Redesigning a two-helix minibinder against a Fur family regulator

The target is a Fur family transcriptional regulator from a Thermoprotei archaeon, and the chain used here may be only one domain of it. Fur family proteins are generally metal-responsive regulators that bind DNA.

Target sequence: MKKLQLALRACKGRLWNEAIRFLRQNFEFIPTQFVHVVMEKGGSFHTAQRYLYIAKQLGLVKVVRRRGRLPIYRSELYCDTSDRLNAFTAQTRRIVGVCPEHGELTREEVFEDEVRGIRLLKCIYCGSIVRRMIDI

The site lies mostly on target helices, with a strand and some loops at its edge. It mixes greasy and aromatic residues (Leu6, Pro31, Val35, Met39, Phe45, Leu52, Tyr53, Leu70) with positively charged ones (Lys2, Lys3, Arg50, Lys56, Arg69). The binder is a 63-residue chain: a short loop, then two helices.

Starting binder sequence: QVYYSERSYMIYEEIQEELMSRLDRKIEENPGISDEEILEALRRIDEILKEVARILKEIERRQ

Backbone model:
């Protein structure tokens, strides 16, 4: 308790508020998503990791499953109203294909190319033909 | 900007959890420990983790 109270003295201001906003808007996430948001707002990797640690200790996030060794977190601050809107938005961020070299790709990680009248999806990183994923 | 891999995140987290666990144990074993002593321990942990972050950044740059 005393350790956590003292560590919390550094969790304030714009960066911490941006971290909290992420937690209100995302039901589940992996650590790199949280870290990326804090870093995009001007934080360091160290600061982002400290914020995530403190969020875990406060019970604001919980590990709900693992993908290999990587934890998948659930936000306990997630707002139900935002959940429905975020769920619709997250559908547009789905995996649209699989690159043989780079794995699962989002819409932003593919491009269409047309070769002899055939439309193909290609990986933006290497140009490999991407196997489309059909969403049911 | 330097892109941090999942492995870099996991390495940092493991070290952080170990250091924080050691501090928790020290607090439990010393009920009279002062706020100043805890703050100093937190600062030392912070400096170690900053160095870990710096090393991880350098490793990521070489990849």
């Amino acid at each position: 308790m005393k350790k956590l109270q003292l560590a919390l003295r550094a969790c304030k201001g714009r960066l911490w508020n941006e971290a909290i906003r992420f937690l209100r808007q995302n039901f589940e996430f992996i650590p790199t998503q949280f870290v990326h948001v804090v870093m995009e707002k001007g934080g360091s990797f160290h600061t982002a990791q400290r914020y995530l640690y403190i969020a875990k200790q406060l019970g604001l996030v919980k590990v709900v499953r693992r993908r290999g060794r990587l934890p998948i977190y659930r936000s306990e601050l997630y707002c139900d109203t935002s959940d429905r809107l975020n769920a619709f938005t997250a559908q547009t961020r789905r995996i649209v294909g699989v690159c043989p070299e780079h794995g699962e790709l989002t819409r932003e990680e593919v491009f269409e190319d047309e070769v002899r009248g055939i439309r193909l999806l290609k990986c933006i990183y290497c140009g490999s033909i991407v196997r489309r994923m059909i969403d049911i | 900007q330097v892109y941090y891999s999942e492995r870099s995140y996991m390495i940092y987290e493991e070290i952080q959890e170990e250091l924080m666990s050691r501090l928790d144990r020290k607090i439990e074993e010393n009920p009279g420990i002062s706020d100043e002593e805890i703050l100093e321990a937190l600062r030392r942990i912070d400096e170690i983790l900053k160095e870990v972050a710096r090393i991880l950044k350098e490793i990521e740059r070489r990849q």

In the starting model, binder Tyr4, Tyr9 and Tyr12 cover the target's greasy patches, while binder acids pair with its lysines and arginines. Every structure and every binding change below is computed, not measured. The template is the best design so far, and each trial is compared with it.

Trial 1. Tyr9 to Val and Glu17 to Ala, binding outlook: likely positive. Both substitutions enter the template. In helix 1, binder Tyr9 packs on target Pro31, Gln49, Leu52 and Pro71 and hydrogen-bonds to Tyr73. Val9 gives up that side-chain hydrogen bond and packs on Pro31, Thr32 and Phe45, while its backbone keeps a hydrogen bond to Gln49. Glu17 loses its salt bridge with target Lys56, which binder Glu13 still holds. Binder Ala53 now reaches Phe45. A smaller, nonpolar side chain probably suits this greasy pocket, though the pair is not separated.

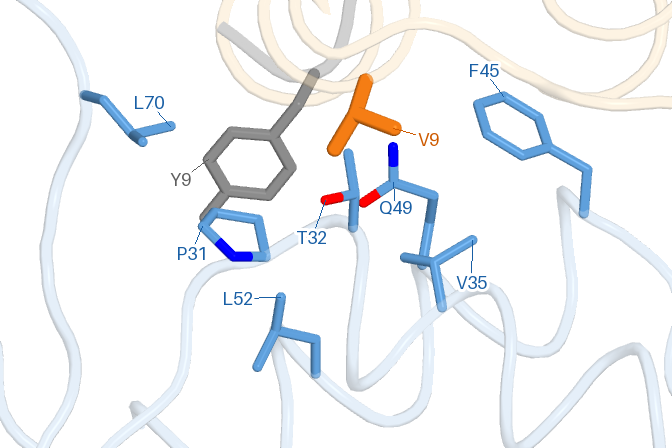
Close-up of Tyr9 to Val, with the old side chain gray, the new one orange and target residues including Pro31, Thr32, Phe45 and Gln49 blue. Each close-up shows one of several predicted models, with close polar atoms joined by dashes; the text follows the consensus of the predictions, so the two can differ.

Trial 2. When Tyr4 to Ala and Asp35 to Glu are introduced, the predicted complex with the target is much weaker, and the template stays as it is. Tyr4, in the binder's opening loop, packs on target Met39 and Phe45, and its backbone hydrogen-bonds to His36. Asp35, in helix 2, forms a salt bridge with target Lys2. The model does not place the variant confidently, so its new contacts cannot be read. Alanine offers far less surface to Met39 and Phe45, which may be part of the loss; Glu35 at least keeps the negative charge.

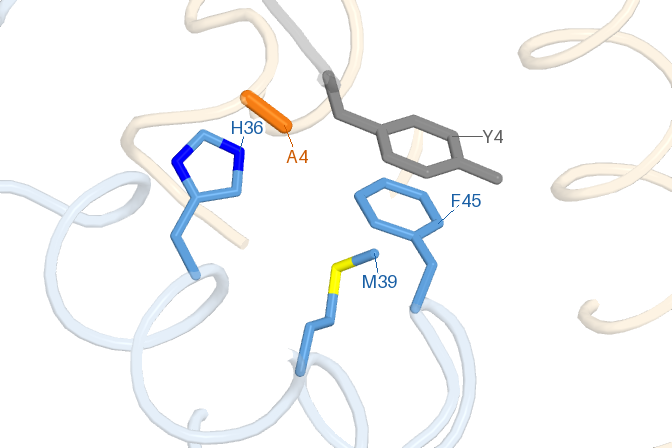
Close-up of Tyr4 to Ala, the variant laid onto the earlier design's pose, with target residues His36, Met39 and Phe45.

Trial 3. Applied to the template, Met20 to Ile and Lys50 to Arg are predicted to disfavor binding, and neither is kept. Binder Met20, in helix 1, packs on target Lys3 and Tyr53; Ile20 keeps only Tyr53. In helix 2, Arg50 packs on target His46 just as Lys50 does. Binder Leu23 also loses Lys3, and Ile38 loses Leu6. The shorter, branched isoleucine probably cannot span both neighbors as methionine does.

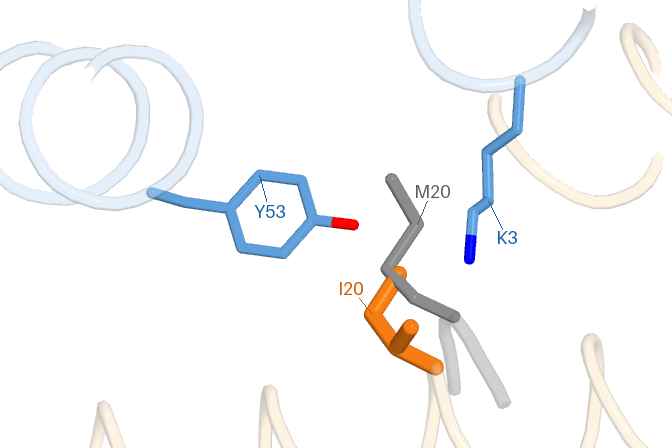
Close-up of Met20 to Ile, with target residues Lys3 and Tyr53.

Trial 4. Regarding the target, the variant with Gln16 to His and Asp35 to Asn is predicted to be a worse binder than the template, which carries on unchanged. His16, in helix 1, packs on target Tyr53 as Gln16 does. Asn35 still touches target Lys2 and hydrogen-bonds to it, but the salt bridge is gone. Losing the charge attraction to a lysine is a plausible cause, although His16 may contribute.

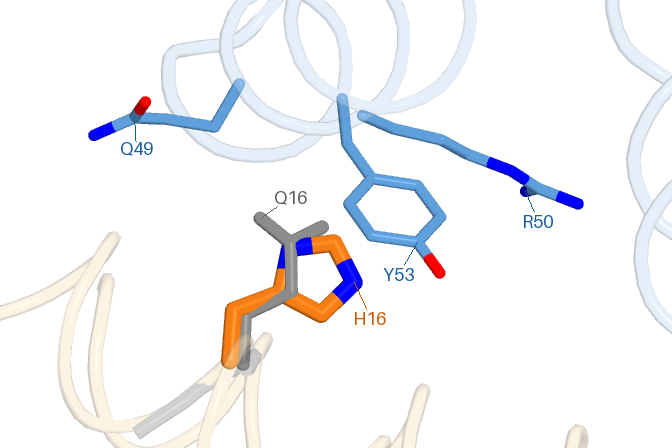
Close-up of Gln16 to His, with target residues Gln49, Arg50 and Tyr53.

Trial 5. On this prediction, Tyr4 to Asp and Tyr12 to Pro together would make binding much weaker, so the template is retained. Binder Tyr12, in helix 1, packs on target Phe45, His46 and Gln49 and hydrogen-bonds to His46. Neither Asp4 nor Pro12 makes a steady contact with the target, and the whole binder settles in a different pose. Proline tends to break helices, and in the middle of helix 1 it may well do so here.

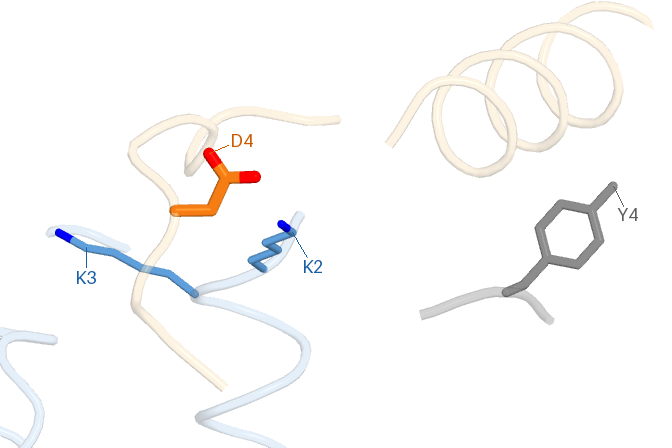
Close-up of Tyr4 to Asp, the old binder laid onto the new pose, with target residues Lys2 and Lys3.

Trial 6. After Ser5 to Ala and Leu39 to Ile, the binder is expected to hold on to the target far more loosely than the template does; both are dropped. Residue 5, at the end of the binder's loop, makes only faint contact with target Thr32 before and after. Residue 39, in helix 2, packs on target Leu6 either way. The one listed loss is binder Ala53's contact with Phe45. That seems too little to explain so large a drop.

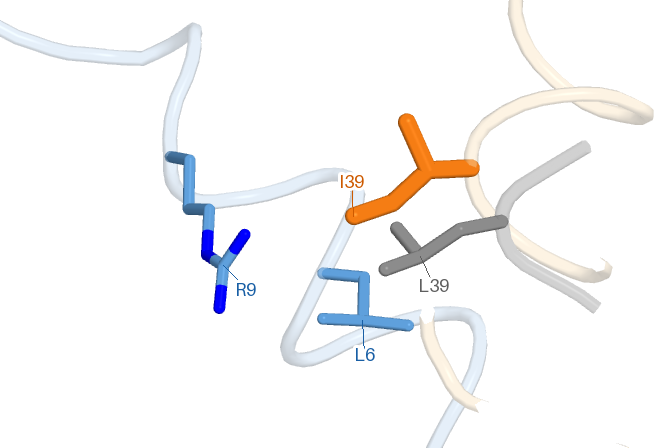
Close-up of Leu39 to Ile, with target residues Leu6 and Arg9.

Trial 7. Gln16 to Phe and Ile27 to Trp, binding outlook: likely strongly negative. The template is unchanged. Phe16 keeps target Tyr53 and adds Gln49 and Arg50. Trp27, also in helix 1, packs on target Lys2 and Lys3, where Ile27 makes only slight contact with Lys3. Binder Met10 gains Leu70 and Leu49 gains His46. More contact comes with a worse prediction; perhaps the bulky rings force a costly fit, but the contacts do not show it.

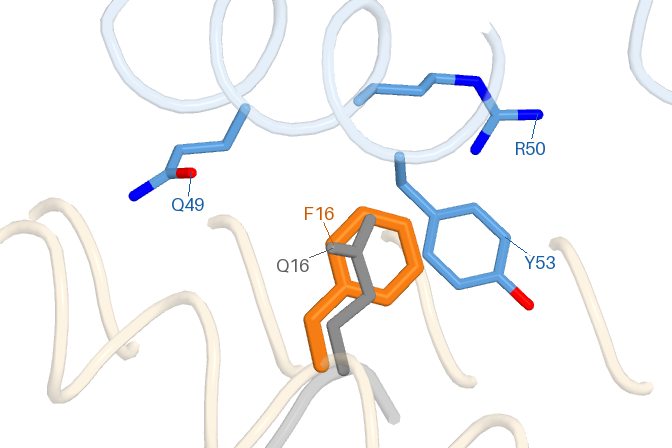
Close-up of Gln16 to Phe, with target residues Gln49, Arg50 and Tyr53.

Trial 8. When Tyr4 to Thr and Glu6 to His are introduced, the modelled complex with the target is much weaker, and the template stands. In the template, Tyr4 covers target Met39 and Phe45, and Glu6, at the start of helix 1, packs on Leu70. No trustworthy placement emerges for the variant, so its contacts are unknown. Threonine is smaller and more polar than tyrosine, a likely handicap against a greasy patch, but His6 cannot be cleared of blame.

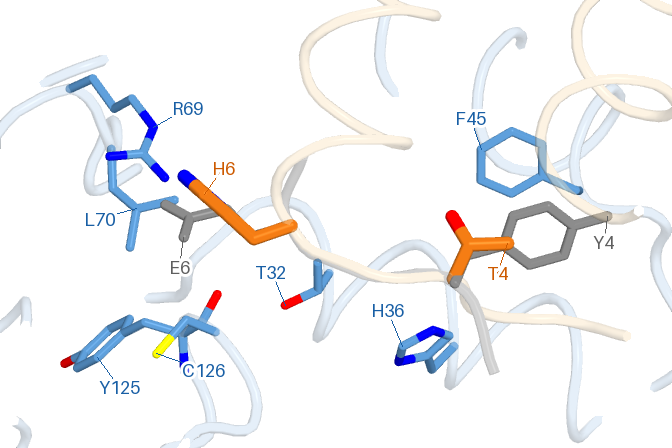
Close-up of Glu6 to His and Tyr4 to Thr, the variant laid onto the earlier design's pose, with target residues including His36, Phe45, Arg69 and Leu70.

Trial 9. Applied to the template, Asp24 to Glu and Asp46 to Val are predicted to disfavor binding strongly, and neither is carried forward. Binder Asp24, in helix 1, forms a salt bridge with target Lys3. Asp46, in helix 2, hydrogen-bonds to target His46 and forms a salt bridge with Arg50. The variant's pose is too uncertain to read. Valine can make neither of those polar contacts, which may matter more than the charge-preserving change at position 24.

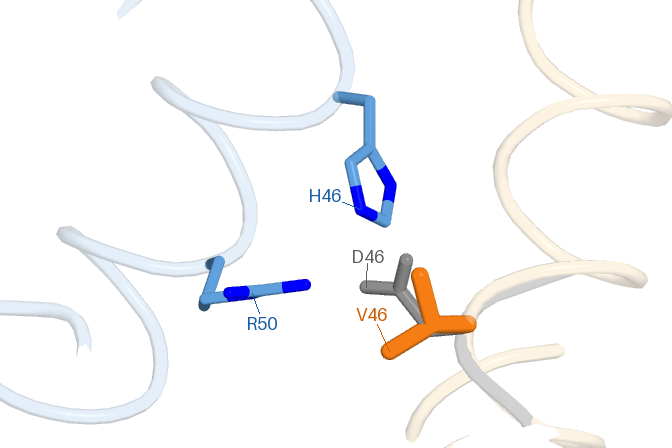
Close-up of Asp46 to Val, the variant laid onto the earlier design's pose, with target residues His46 and Arg50.

Trial 10. Regarding the target, the variant with Gln1 to Asp and Gln16 to Trp is predicted to be a much worse binder than the template, which remains in place. Gln1, at the loop's start, only brushes target Met39 and Glu40; Asp1 makes no steady contact. Trp16 spreads over target His46, Gln49, Arg50 and Tyr53, and binder Met10 and Leu49 gain contacts too. As with Phe16, a large ring adds contact without a predicted benefit, possibly because it crowds the interface.

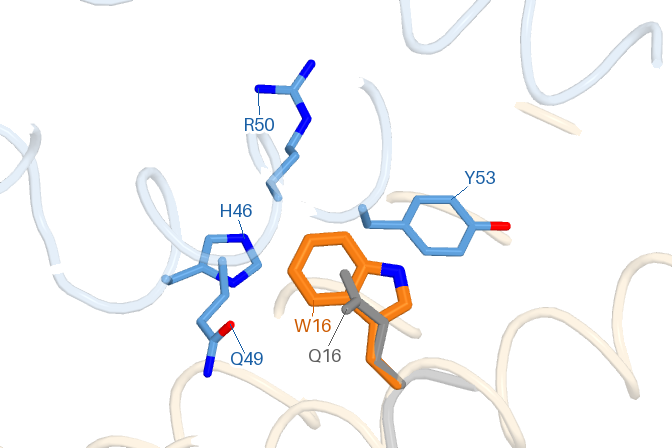
Close-up of Gln16 to Trp, with target residues His46, Gln49, Arg50 and Tyr53.

Trial 11. On this prediction, Gln1 to Phe and Glu6 to Arg together would make binding much weaker, and the template is kept. Gln1 contributes little, while Glu6 packs on target Leu70. The model gives no dependable position for either new side chain. Arg6 replaces a negative charge with a positive one close to target Arg69, so repulsion is a reasonable suspicion.

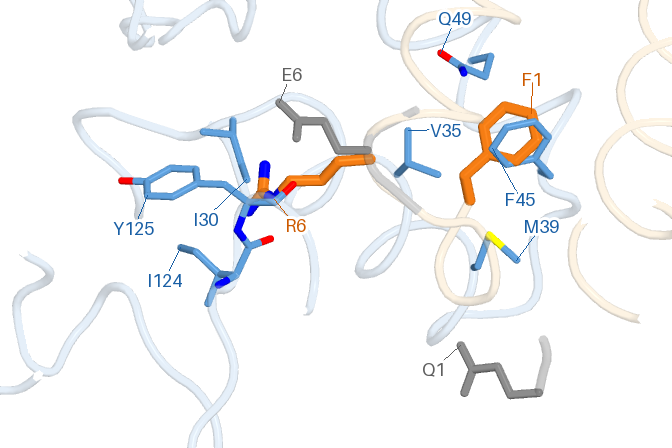
Close-up of Glu6 to Arg and Gln1 to Phe, the variant laid onto the earlier design's pose, with target residues including Val35, Met39, Phe45 and Tyr125.

Trial 12. After Glu6 to Gln and Gln16 to Asn, the binder is predicted to hold on to the target more loosely than the template does, so neither is adopted. Gln6 keeps its packing on target Leu70 and adds contact and a hydrogen bond with Thr32. Asn16 still packs on target Tyr53. Nothing in these contacts explains the decline.

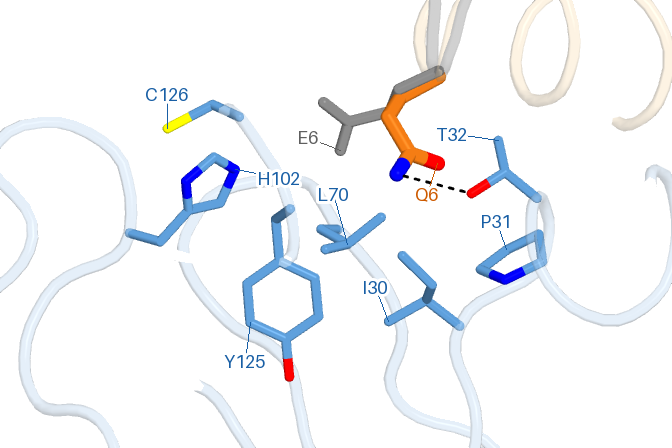
Close-up of Glu6 to Gln, with target residues including Pro31, Thr32, Leu70 and His102.

Trial 13. Ser5 to Asn and Asp46 to Leu, binding outlook: likely strongly negative. The template does not change. Ser5 has only a marginal contact with target Thr32, whereas Asp46 holds target His46 and Arg50 through polar contacts. The variant cannot be placed with confidence. Leucine, like valine in trial 9, lacks the charge and polarity to replace those contacts, a likely but unisolated cause.

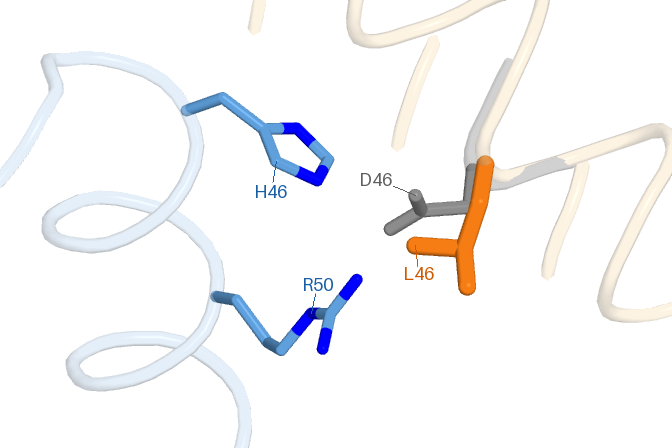
Close-up of Asp46 to Leu, the variant laid onto the earlier design's pose, with target residues His46 and Arg50.

Trial 14. When Tyr3 to Arg and Ser8 to Pro are introduced, the predicted complex with the target is much weaker, and both are set aside. Binder Tyr3, in the loop, packs on target His36; Ser8, early in helix 1, lies only lightly against Phe45. The variant's pose is unreliable. Arg3 gives up an aromatic ring that lies against the target's histidine, which may cost binding, but Pro8 could equally be responsible.

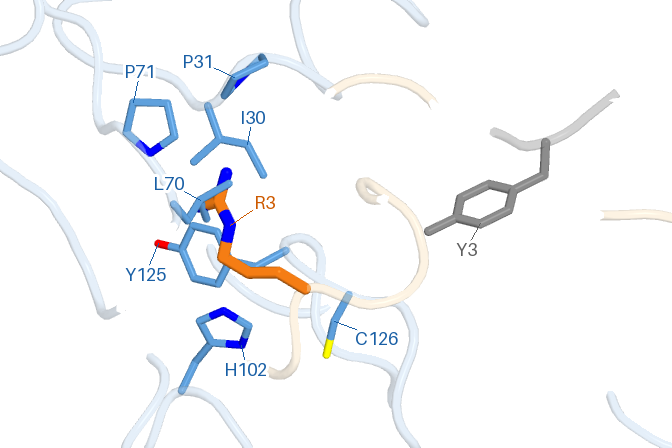
Close-up of Tyr3 to Arg, the variant laid onto the earlier design's pose, with target residues including Pro31, Leu70, Pro71 and His102.

Trial 15. Applied to the template, Tyr4 to Pro and Leu42 to Met are predicted to favor binding, and both join it. Pro4 keeps the backbone hydrogen bond to target His36 and the packing on Met39 and Phe45, and adds contact with His36. In helix 2, Met42 keeps target Lys3 and adds Leu6 and Ala7. Binder Tyr3 gains Glu40, Val9 gains Val35, and Glu13 gains Pro31 but loses its salt bridge with Lys56. Proline is nonpolar and rigid, which plausibly suits this loop, though Met42 may share the credit.

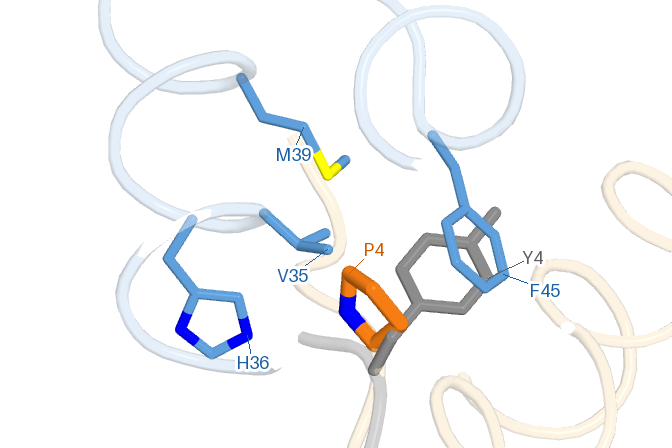
Close-up of Tyr4 to Pro, with target residues Val35, His36, Met39 and Phe45.

Trial 16. Regarding the target, the variant with Met20 to Tyr and Lys57 to Glu is predicted to be a better binder than the template, and both substitutions are taken up. Tyr20 packs on target Lys3 and Tyr53, as Met20 does. Glu57, in helix 2, packs on target Phe45 as Lys57 does. Binder Asp46 loses its salt bridge with Arg50. Tyrosine's larger aromatic surface may serve Tyr53 and Lys3 better, but the share due to Glu57 is unknown.

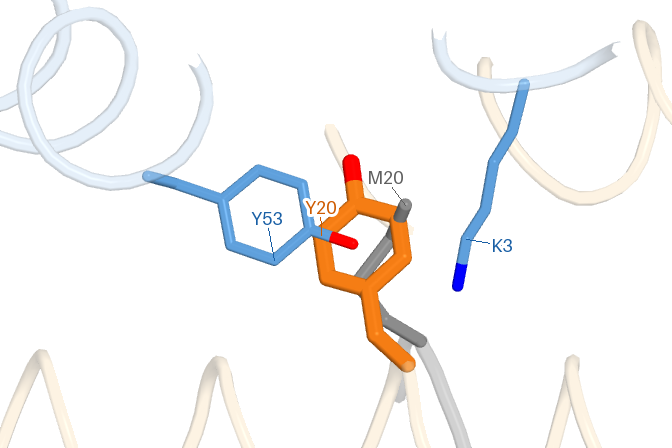
Close-up of Met20 to Tyr, with target residues Lys3 and Tyr53.

The design from trial 16 is the best overall, predicted to bind far better than the starting binder.

Final binder sequence: QVYPSERSVMIYEEIQAELYSRLDRKIEENPGISDEEILEAMRRIDEILKEVARILEEIERRQ

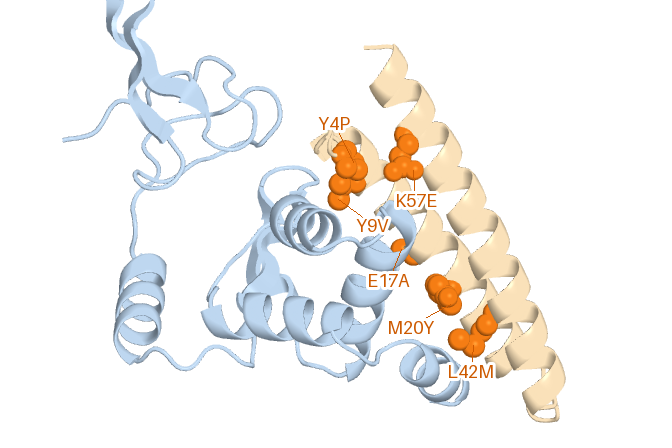
The whole final complex, target pale blue and binder pale orange, with the side chains that differ from the start shown as orange spheres.

For this target, the predictions favor a binder whose loop and helix 1 cover the greasy center while acids hold the charged rim. In the loop, Tyr3 and Pro4 lie along target His36 and Met39; at position 4, alanine, aspartate and threonine all appear in much weaker variants, each with a partner. Position 9 appears to suit a small nonpolar side chain such as valine, and Tyr12 supplies both an aromatic ring and a hydrogen bond to target His46. Position 20 seems to want length and breadth: tyrosine reaches target Lys3 and Tyr53, while isoleucine keeps only Tyr53.

Acids are best kept at positions 13, 14, 24 and 35, facing target Lys56, Arg69, Lys3 and Lys2. Asp46 is also worth keeping for target His46, since both greasy replacements fare much worse, even though its salt bridge with Arg50 proves dispensable. Glu6 is safest left alone, as histidine, arginine and glutamine all accompany losses. So is Gln16: neither larger rings nor asparagine help, and added contact there is no sign of better binding. Proline within helix 1 is a risk. Because substitutions came in pairs, these remain leanings rather than rules.